Sequence changes in a minibinder for the thioesterase YigI

The target is the medium/long-chain acyl-CoA thioesterase YigI from Aquisalimonas sp. 2447, and the sequence used may be one domain of it. Enzymes of this family cut the thioester bond that joins a fatty acyl chain to coenzyme A. The binder is a small helical protein of 94 residues.

Target sequence: MALVEEPPFMRNLGTRFVDARPGYCETVLTVTDAHLQQDGYVHAGVQGALADHTSGCAAFTLVAADDIILTAEYKVNLLRPGVGERLRCRATVLRAGRTLMVTEADVLAERDGEERLVARVTATMAVTTAR

Starting binder sequence: SSEIEEEFERIFLKNLKEFLEKLLKSLNKESKKILLKALEKLVKGEITEEEASEAIDKVIEAEKGDKKVRRYLERLKFYLNMKEEIKKVLEEIQ

Predicted starting complex, target first:
Amino acid sequence: MALVEEPPFMRNLGTRFVDARPGYCETVLTVTDAHLQQDGYVHAGVQGALADHTSGCAAFTLVAADDIILTAEYKVNLLRPGVGERLRCRATVLRAGRTLMVTEADVLAERDGEERLVARVTATMAVTTAR
Amino acid sequence: SSEIEEEFERIFLKNLKEFLEKLLKSLNKESKKILLKALEKLVKGEITEEEASEAIDKVIEAEKGDKKVRRYLERLKFYLNMKEEIKKVLEEIQ
């Protein structure tokens, strides 16, 4: 439940839902000054939060009615400076186990109609019962 | 891969059916009627996902105080773009 509801943190970041399919989720985030680190690049924490959320939503498409997804861990590989007007995140489930799911997400920076891969994130999601 | 995508589709449909059965069972008669009508219109293309989400919000307001029902209804909003799967499950339930 909590993962499906847009958490206040993600709402405050300006995250918007684009699409979901079984084992997949796609989101976008409009870049503002509040997202930037000192050198004018999108902060690594923003990219991590976007990828974590999108990955959790992808995993959530595969859980049973009373289960939720909680992130156990994720690793962010920052590949290029985050420069653009918008971030797009596409996450897929790589493996759906009974209690753990493995996901992979790409964070793309969009500028002037072009996309660049700026981060790749792998995550382990725990399947647990909502109480 | 196509095999993995087919597996995930089967998992999703099974879980969506269980979820919708539990959600509908948990609603009063009027809320159930409102929700089913909205979902039927959505899958027929008569309303948008945003309009279906608004109908769900009205049900949430009417069912205030029931935390589990609210969680189910918020979860349903997440599925609204998966109209083909919703259609298949509604046909099985009805």

The complexes described here are computed models, and the effect of each sequence change was likewise inferred from a model's confidence in the interface, not measured in a laboratory.

The site on the target mixes greasy and polar surface. Its nonpolar part includes F17, A20, P22, F60, L62, V93 and A96. Around these lie exposed loop backbone at V63, A64 and A65, the acidic residues D19, D66 and D67, and the chain end at A130 and R131.

The starting binder met this site mainly with two helices. From helix 1, F8, I11 and F12 lay against the target's P22, L62 and their neighbors, N15 hydrogen-bonded to the backbone of L62 and V63, F19 touched A65, and K22 formed a salt bridge with D66. From helix 4, R71 and R75 hydrogen-bonded to target backbone, Y72 bonded to D66, F78 sat among V4, A20, C57, F60 and T61, and N81 reached F17, D19 and A20. M82, in the loop just after, covered A20 and R21.

In each trial below, a mutant was compared with the working design, meaning the best design up to that point. At first, that was the starting binder.

1. The first mutant was F8H/N81S. The binder's F8 packed against the target's P22, G23, L62, V93 and A96, while N81 touched F17 and hydrogen-bonded to D19 and to the backbone of A20. The pair is predicted to boost binding, so this mutant became the working design. H8 kept most of the nonpolar contacts, lost A96, and hydrogen-bonded to the backbone of V93. S81 kept only F17. The binder's M82 and E85 both gained contact with P22. The new bond from H8 may have helped, but the two edits came together and neither can be given the credit.

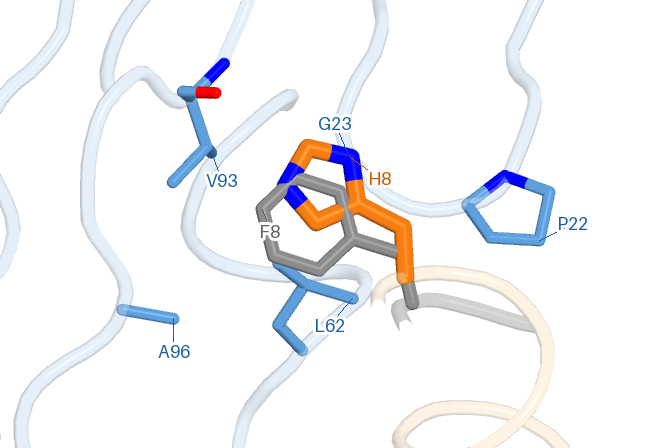
Close-up of F8H near the target's P22, G23, L62, V93 and A96, with the old side chain in gray, the new one in orange and the target's residues in blue. Throughout, dashed lines are the polar contacts of just the one model drawn; the text follows the consensus of the predictions, so the two can differ.

2. The next mutant carried E3Q, near the start of helix 1. E3 made no lasting contact with the target. The edit is predicted to be harmless, with no real change either way, and the working design stayed as it was. Q3 made no lasting contact either. Exchanging a charged side chain for a neutral one of similar size probably matters little where neither meets the target.

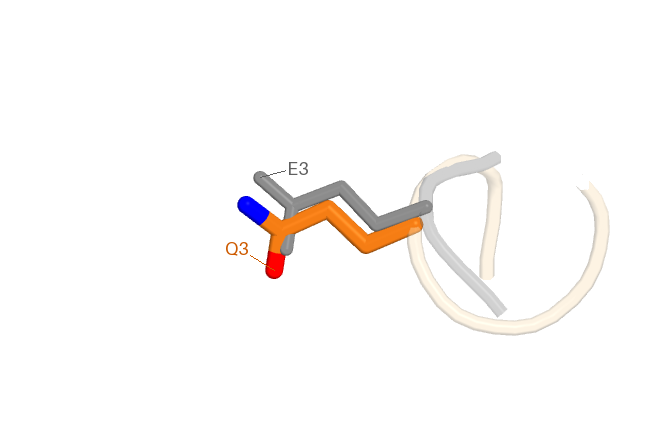
Close-up of E3Q, with no target residue close enough to be drawn.

3. This mutant was R75W/E85F. In the working design, the binder's R75 packed on the target's F60 and hydrogen-bonded to the backbone of A64, A65 and D67, while E85 lay against P22. The pair is predicted to be severely damaging, and it was not kept. W75 touched F60 and A65 but made none of arginine's hydrogen bonds, and F85 still touched P22. Contacts also vanished elsewhere, among them the bond from H8 to V93. A likely reason is that the bulky, largely nonpolar tryptophan could not replace arginine's bonds to the loop, though the share due to E85F is unknown.

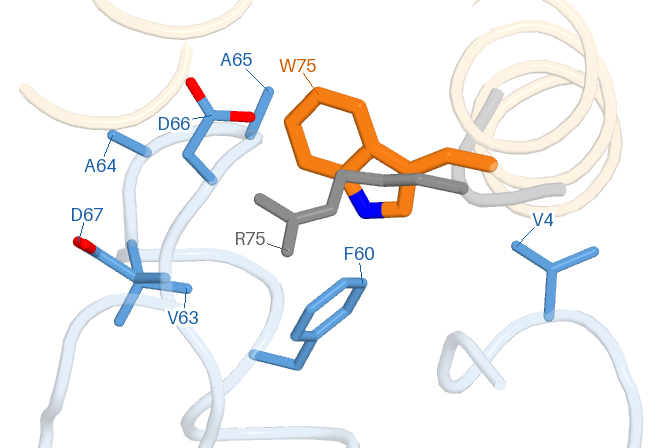
Close-up of R75W near the target's F60, A64, A65, D66 and D67.

4. Here the mutant was F78L/M82R. The binder's F78 filled a space between the target's V4, A20, C57, F60 and T61, and M82 covered A20, R21 and P22. Predicted affinity decreased plainly, and the working design was left unchanged. L78 shifted toward L3, V4, E5 and F60, losing A20, C57 and T61, and R82 touched L3 and P22 but no longer A20 or R21. Leucine is smaller than phenylalanine and lacks its ring, and R82 brought a positive charge to a place near the target's own R21. Either change could have contributed.

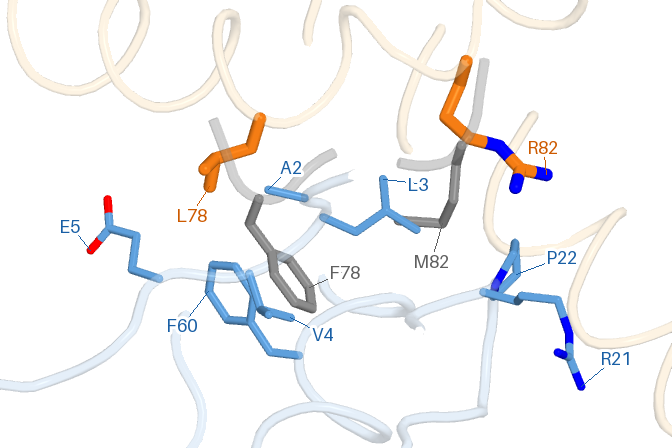
Close-up of F78L/M82R near the target's L3, V4, R21, P22 and F60.

5. I11T/E85T came next. The binder's I11 packed on the target's L62, and E85 touched P22. The pair is predicted to be harmful, to a plain but not extreme degree, and the working design stood. T11 still reached L62, whereas T85 had no lasting contact, and H8 lost its bond to the backbone of V93. Threonine is more polar than isoleucine, which may suit the greasy L62 less well, but the effect of E85T was not separated from it.

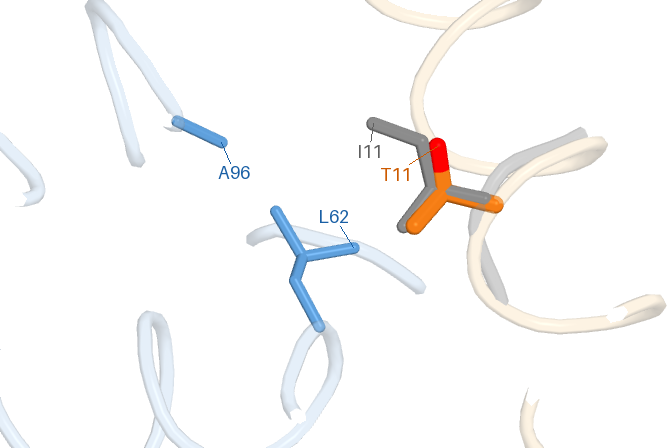
Close-up of I11T near the target's L62 and A96.

6. The mutant H8F/R75P put the starting phenylalanine back at position 8 and placed a proline in the middle of helix 4. H8 had been touching P22, G23, L62 and V93, with a hydrogen bond to V93's backbone, and R75 had been bonding to the backbone of A64, A65 and D67. The pair is predicted to diminish binding greatly, and it was set aside. The model did not place this mutant on the target reliably, so its new contacts cannot be read. Proline tends to break helices and cannot make arginine's hydrogen bonds, which makes R75P the likelier culprit, though this was not tested alone.

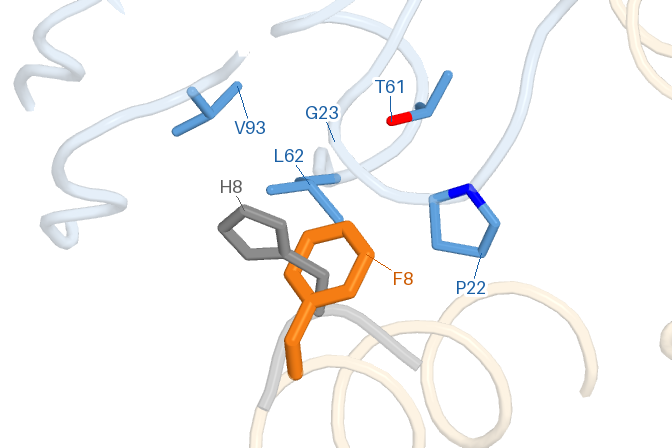
Close-up of H8F, with the mutant laid onto the earlier design's pose, near the target's P22, G23, L62 and V93.

7. A single edit, E9L, was made in helix 1. E9 only grazed the target's P22. The edit is predicted to be tolerated, with no clear gain or loss, so the working design did not change. L9 also did no more than graze P22. A few contacts were reshuffled elsewhere: the binder's F78 reached F17 while S81 left it, and E85 lost P22. With so little contact before or after, a change from charged to nonpolar probably had little to act on.

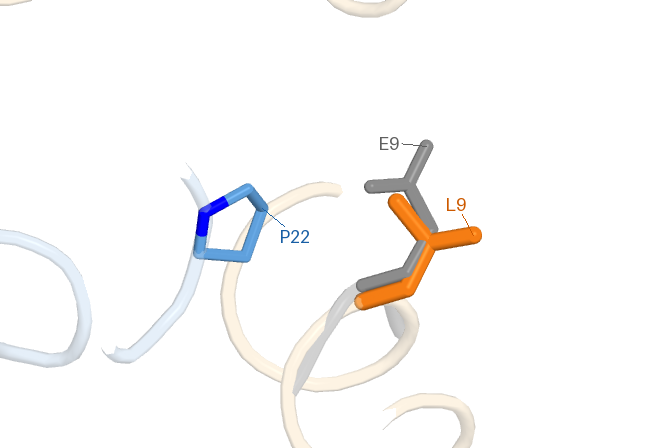
Close-up of E9L near the target's P22.

8. E18I/F19L changed two neighbors in helix 1. The binder's E18 made only a passing contact with the target's A64, and F19 packed on A65. Predicted affinity held about level, and the working design was retained. I18 lost its slight contact, while L19 stayed against A65. Since alanine is small, a leucine may cover it about as well as a phenylalanine does. The two edits could also have offset each other.

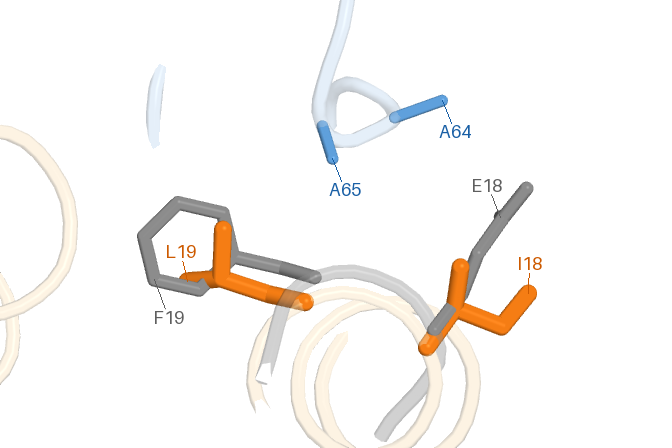
Close-up of E18I/F19L near the target's A64 and A65.

9. In this mutant, E9W placed a large aromatic residue where E9 had only skimmed the target's P22. The edit is predicted to be damaging, by a plain margin, and was not carried forward. W9 did pack on P22, but contacts were lost elsewhere: F78 left C57, S81 left F17 and M82 left P22. Tryptophan's bulk may have disturbed neighboring contacts, since the smaller leucine at the same position had been tolerated.

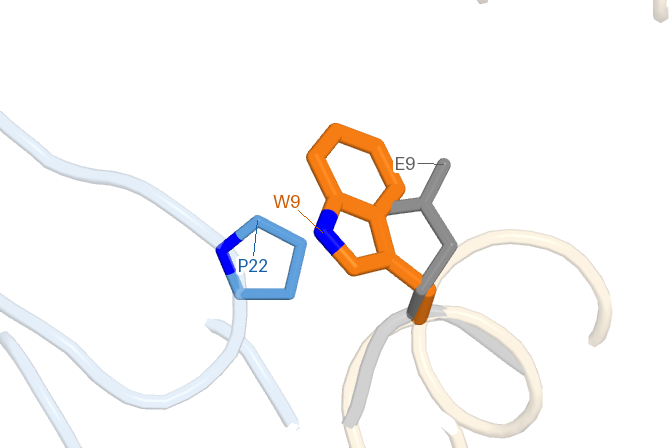
Close-up of E9W near the target's P22.

10. H8M/R71E altered both main helices. The binder's H8 made its nonpolar contacts and its bond to V93's backbone, and R71 lay against the target's A130. Binding is predicted to diminish, again plainly, and the working design remained in place. M8 packed on P22, L62, V93 and A96 without the hydrogen bond, and E71 had no lasting contact. Y72 also lost its packing on D66. Reversing the charge at position 71, close to the acidic D66, is a plausible cause, but H8M may have played a part.

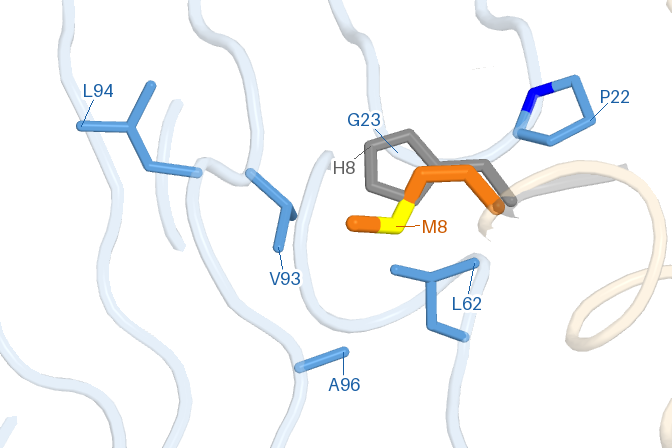
Close-up of H8M near the target's P22, G23, L62, V93 and A96.

11. F12W exchanged one aromatic residue for a larger one in helix 1. F12 packed on the target's P22. This single edit is predicted to be very harmful, and it was dropped. W12 touched both P22 and T61, so it gained a contact at its own position, while S81 lost F17. The listed contacts do not explain so large a fall. Tryptophan's extra size may simply have been too much for the space there.

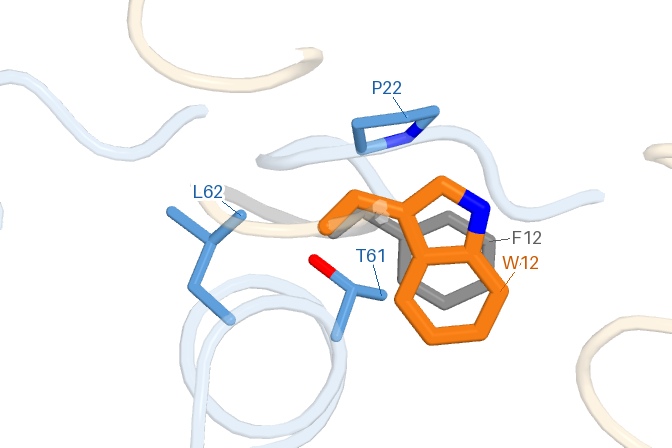
Close-up of F12W near the target's P22, T61 and L62.

12. S81V was also made alone. S81, in helix 4, touched only the target's F17. The edit is predicted to be advantageous, by a plain margin, and the mutant became the new working design. V81 packed on both F17 and A20, and the binder's F78 picked up F17 while leaving C57. The likely reason is that valine, larger than serine and nonpolar, suits the greasy surface of F17 and A20 better.

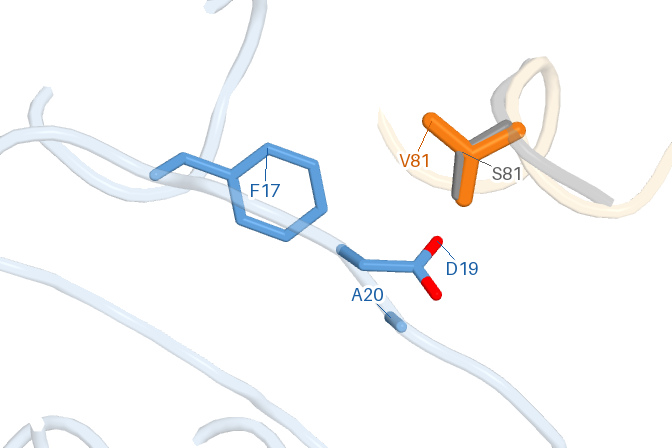
Close-up of S81V near the target's F17, D19 and A20.

13. S53R placed a long, positively charged side chain in helix 3. S53 had no lasting contact with the target. The edit is predicted to be harmless, its effect too small to count, and the working design was kept. R53 found no lasting contact either, which fits the flat result.

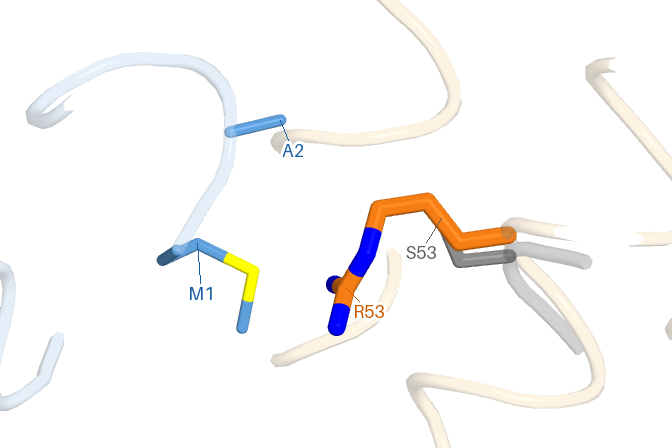
Close-up of S53R near the target's M1 and A2.

14. V81F returned to position 81, where V81 packed on the target's F17 and A20. Predicted affinity neither rose nor fell noticeably, so the working design kept its valine. F81 spread over L3, F17, V18, D19 and A20, and other contacts appeared too, including a hydrogen bond from S53 to the backbone of L3. This wider contact brought no predicted benefit. Position 81 seems to accept a larger nonpolar residue without rewarding it.

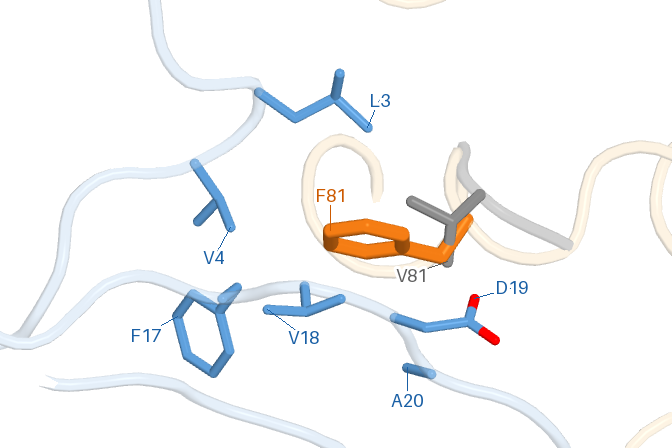
Close-up of V81F near the target's L3, F17, V18, D19 and A20.

15. F19L/R75F changed one residue in each main helix. The binder's F19 packed on the target's A65, and R75 packed on F60 while bonding to the backbone of A64, A65 and D67. The pair is predicted to be harmful, plainly so, and was not adopted. L19 merely brushed A65, and F75 touched F60 and A65 without hydrogen bonds. R71 now bonded to the backbone of A65 and D67, but H8 lost its bond to V93. Losing arginine's polar reach is the likelier reason, since F19L had been tolerated earlier alongside another edit.

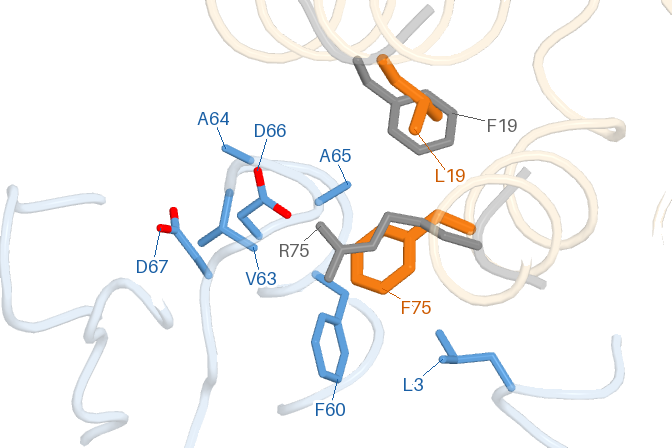
Close-up of F19L/R75F near the target's F60, A64, A65 and D67.

16. H8Y/F12Q changed two residues facing the target's P22. H8 also touched G23, L62 and V93 and bonded to V93's backbone, while F12 packed on P22 alone. The pair is predicted to cut binding severely, and the working design stayed. Y8 kept all of histidine's contacts, including the hydrogen bond, and added A96. Q12 still touched P22. The binder's E74 also came close to the target's E5, placing like charges together. Polar glutamine is probably a poor stand-in for an aromatic ring against proline, but the pair was not split.

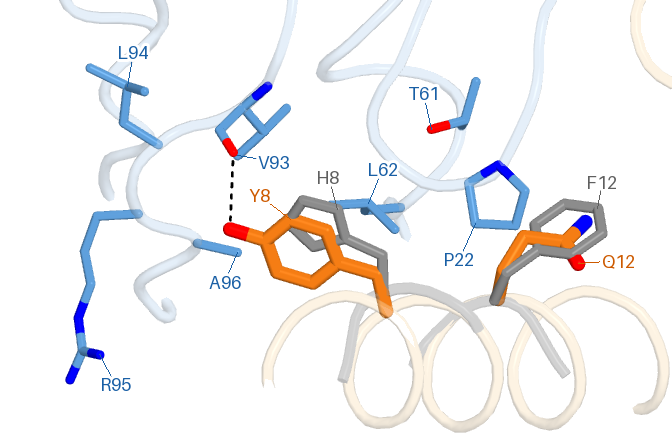
Close-up of H8Y/F12Q near the target's P22, L62, V93 and A96.

17. H8S tested position 8 by itself. H8 packed on P22, G23, L62 and V93 and hydrogen-bonded to the backbone of V93. The edit is predicted to be tolerated, leaving affinity about where it was, and H8 was retained. The small S8 touched only P22 and L62 and made no hydrogen bond, while F78 regained C57. Histidine's additional contacts therefore seem to count for little in the prediction.

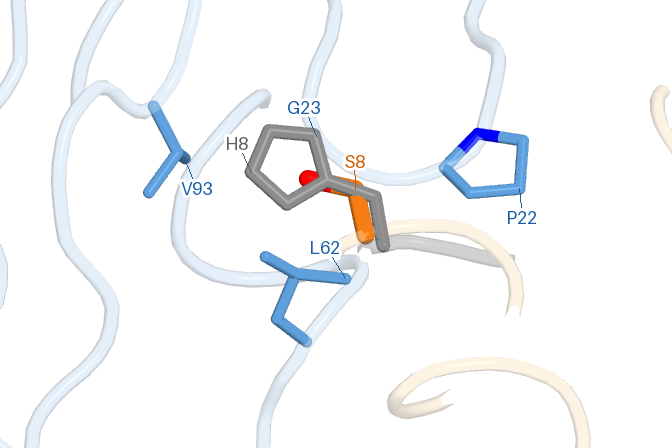
Close-up of H8S near the target's P22, G23, L62 and V93.

18. I11V/M82I replaced two nonpolar residues with other nonpolar ones. The binder's I11 packed on the target's L62, and M82 covered A20, R21 and P22. Predicted affinity decreased plainly, and the working design was unchanged. V11 still met L62, I82 still met the same three residues, and V81 even gained L3. The contacts do not explain the loss. Valine is slightly smaller than isoleucine, and isoleucine is stiffer than methionine, so a poorer fit at either position is possible.

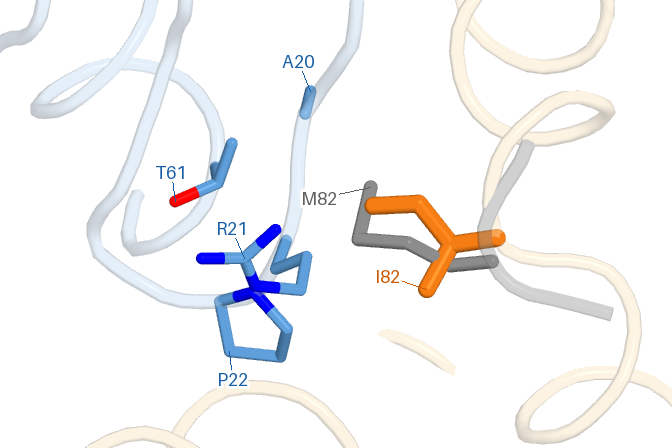
Close-up of M82I near the target's A20, R21, P22 and T61.

The best design overall was the S81V mutant from trial 12. It differs from the starting binder by F8H/N81V, and its predicted binding is far better than the start's. The model is confident of its interface, though whether it binds in reality is unknown.

Final binder sequence: SSEIEEEHERIFLKNLKEFLEKLLKSLNKESKKILLKALEKLVKGEITEEEASEAIDKVIEAEKGDKKVRRYLERLKFYLVMKEEIKKVLEEIQ

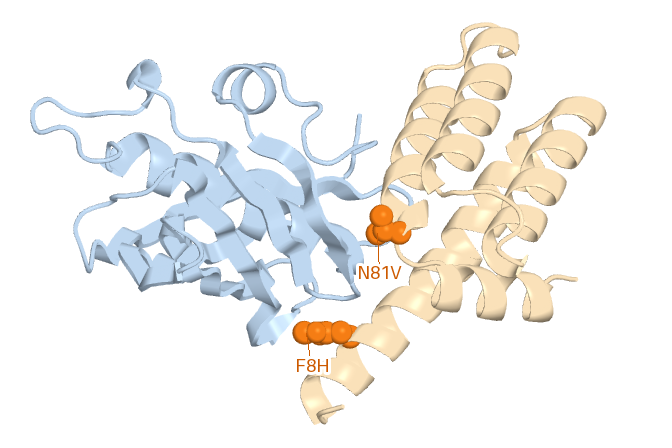
The whole final complex, with the target in pale blue, the binder in pale orange and the side chains that differ from the start as orange spheres.

What this target wants from a binder

The predictions favor two helices that combine nonpolar packing with hydrogen bonds to the target's loops. The clearest lesson comes from position 81, facing the target's F17 and A20. Valine there is predicted to be better than serine, and phenylalanine no better than valine, so a modest nonpolar side chain is enough.

Position 12, against P22, favors phenylalanine. Tryptophan alone was predicted to be very harmful, and glutamine fared just as badly, though alongside H8Y. Position 75 appears to need arginine, which packs on F60 and bonds to the loop backbone at A64, A65 and D67. Tryptophan, proline and phenylalanine all came with predicted losses, but always beside a second edit.

The evidence is softer at positions 11, 78 and 82, where the predictions favor keeping isoleucine, phenylalanine and methionine. Every change there was made in a pair, and each pair fell. R71 is likewise worth keeping, with the same doubt. N15, K22 and Y72 make polar contacts with the target in the model, but they were never changed, so their importance is untested.

Position 8 is more forgiving: serine was predicted to match histidine. Residues at the rim or out of contact, such as 3 and 53, offered little to gain, and at position 9 leucine was harmless while tryptophan was not. The predictions therefore advise against adding bulk at positions 9 and 12, and against giving up the arginine at 75. They also warn that more contact does not by itself mean better predicted binding.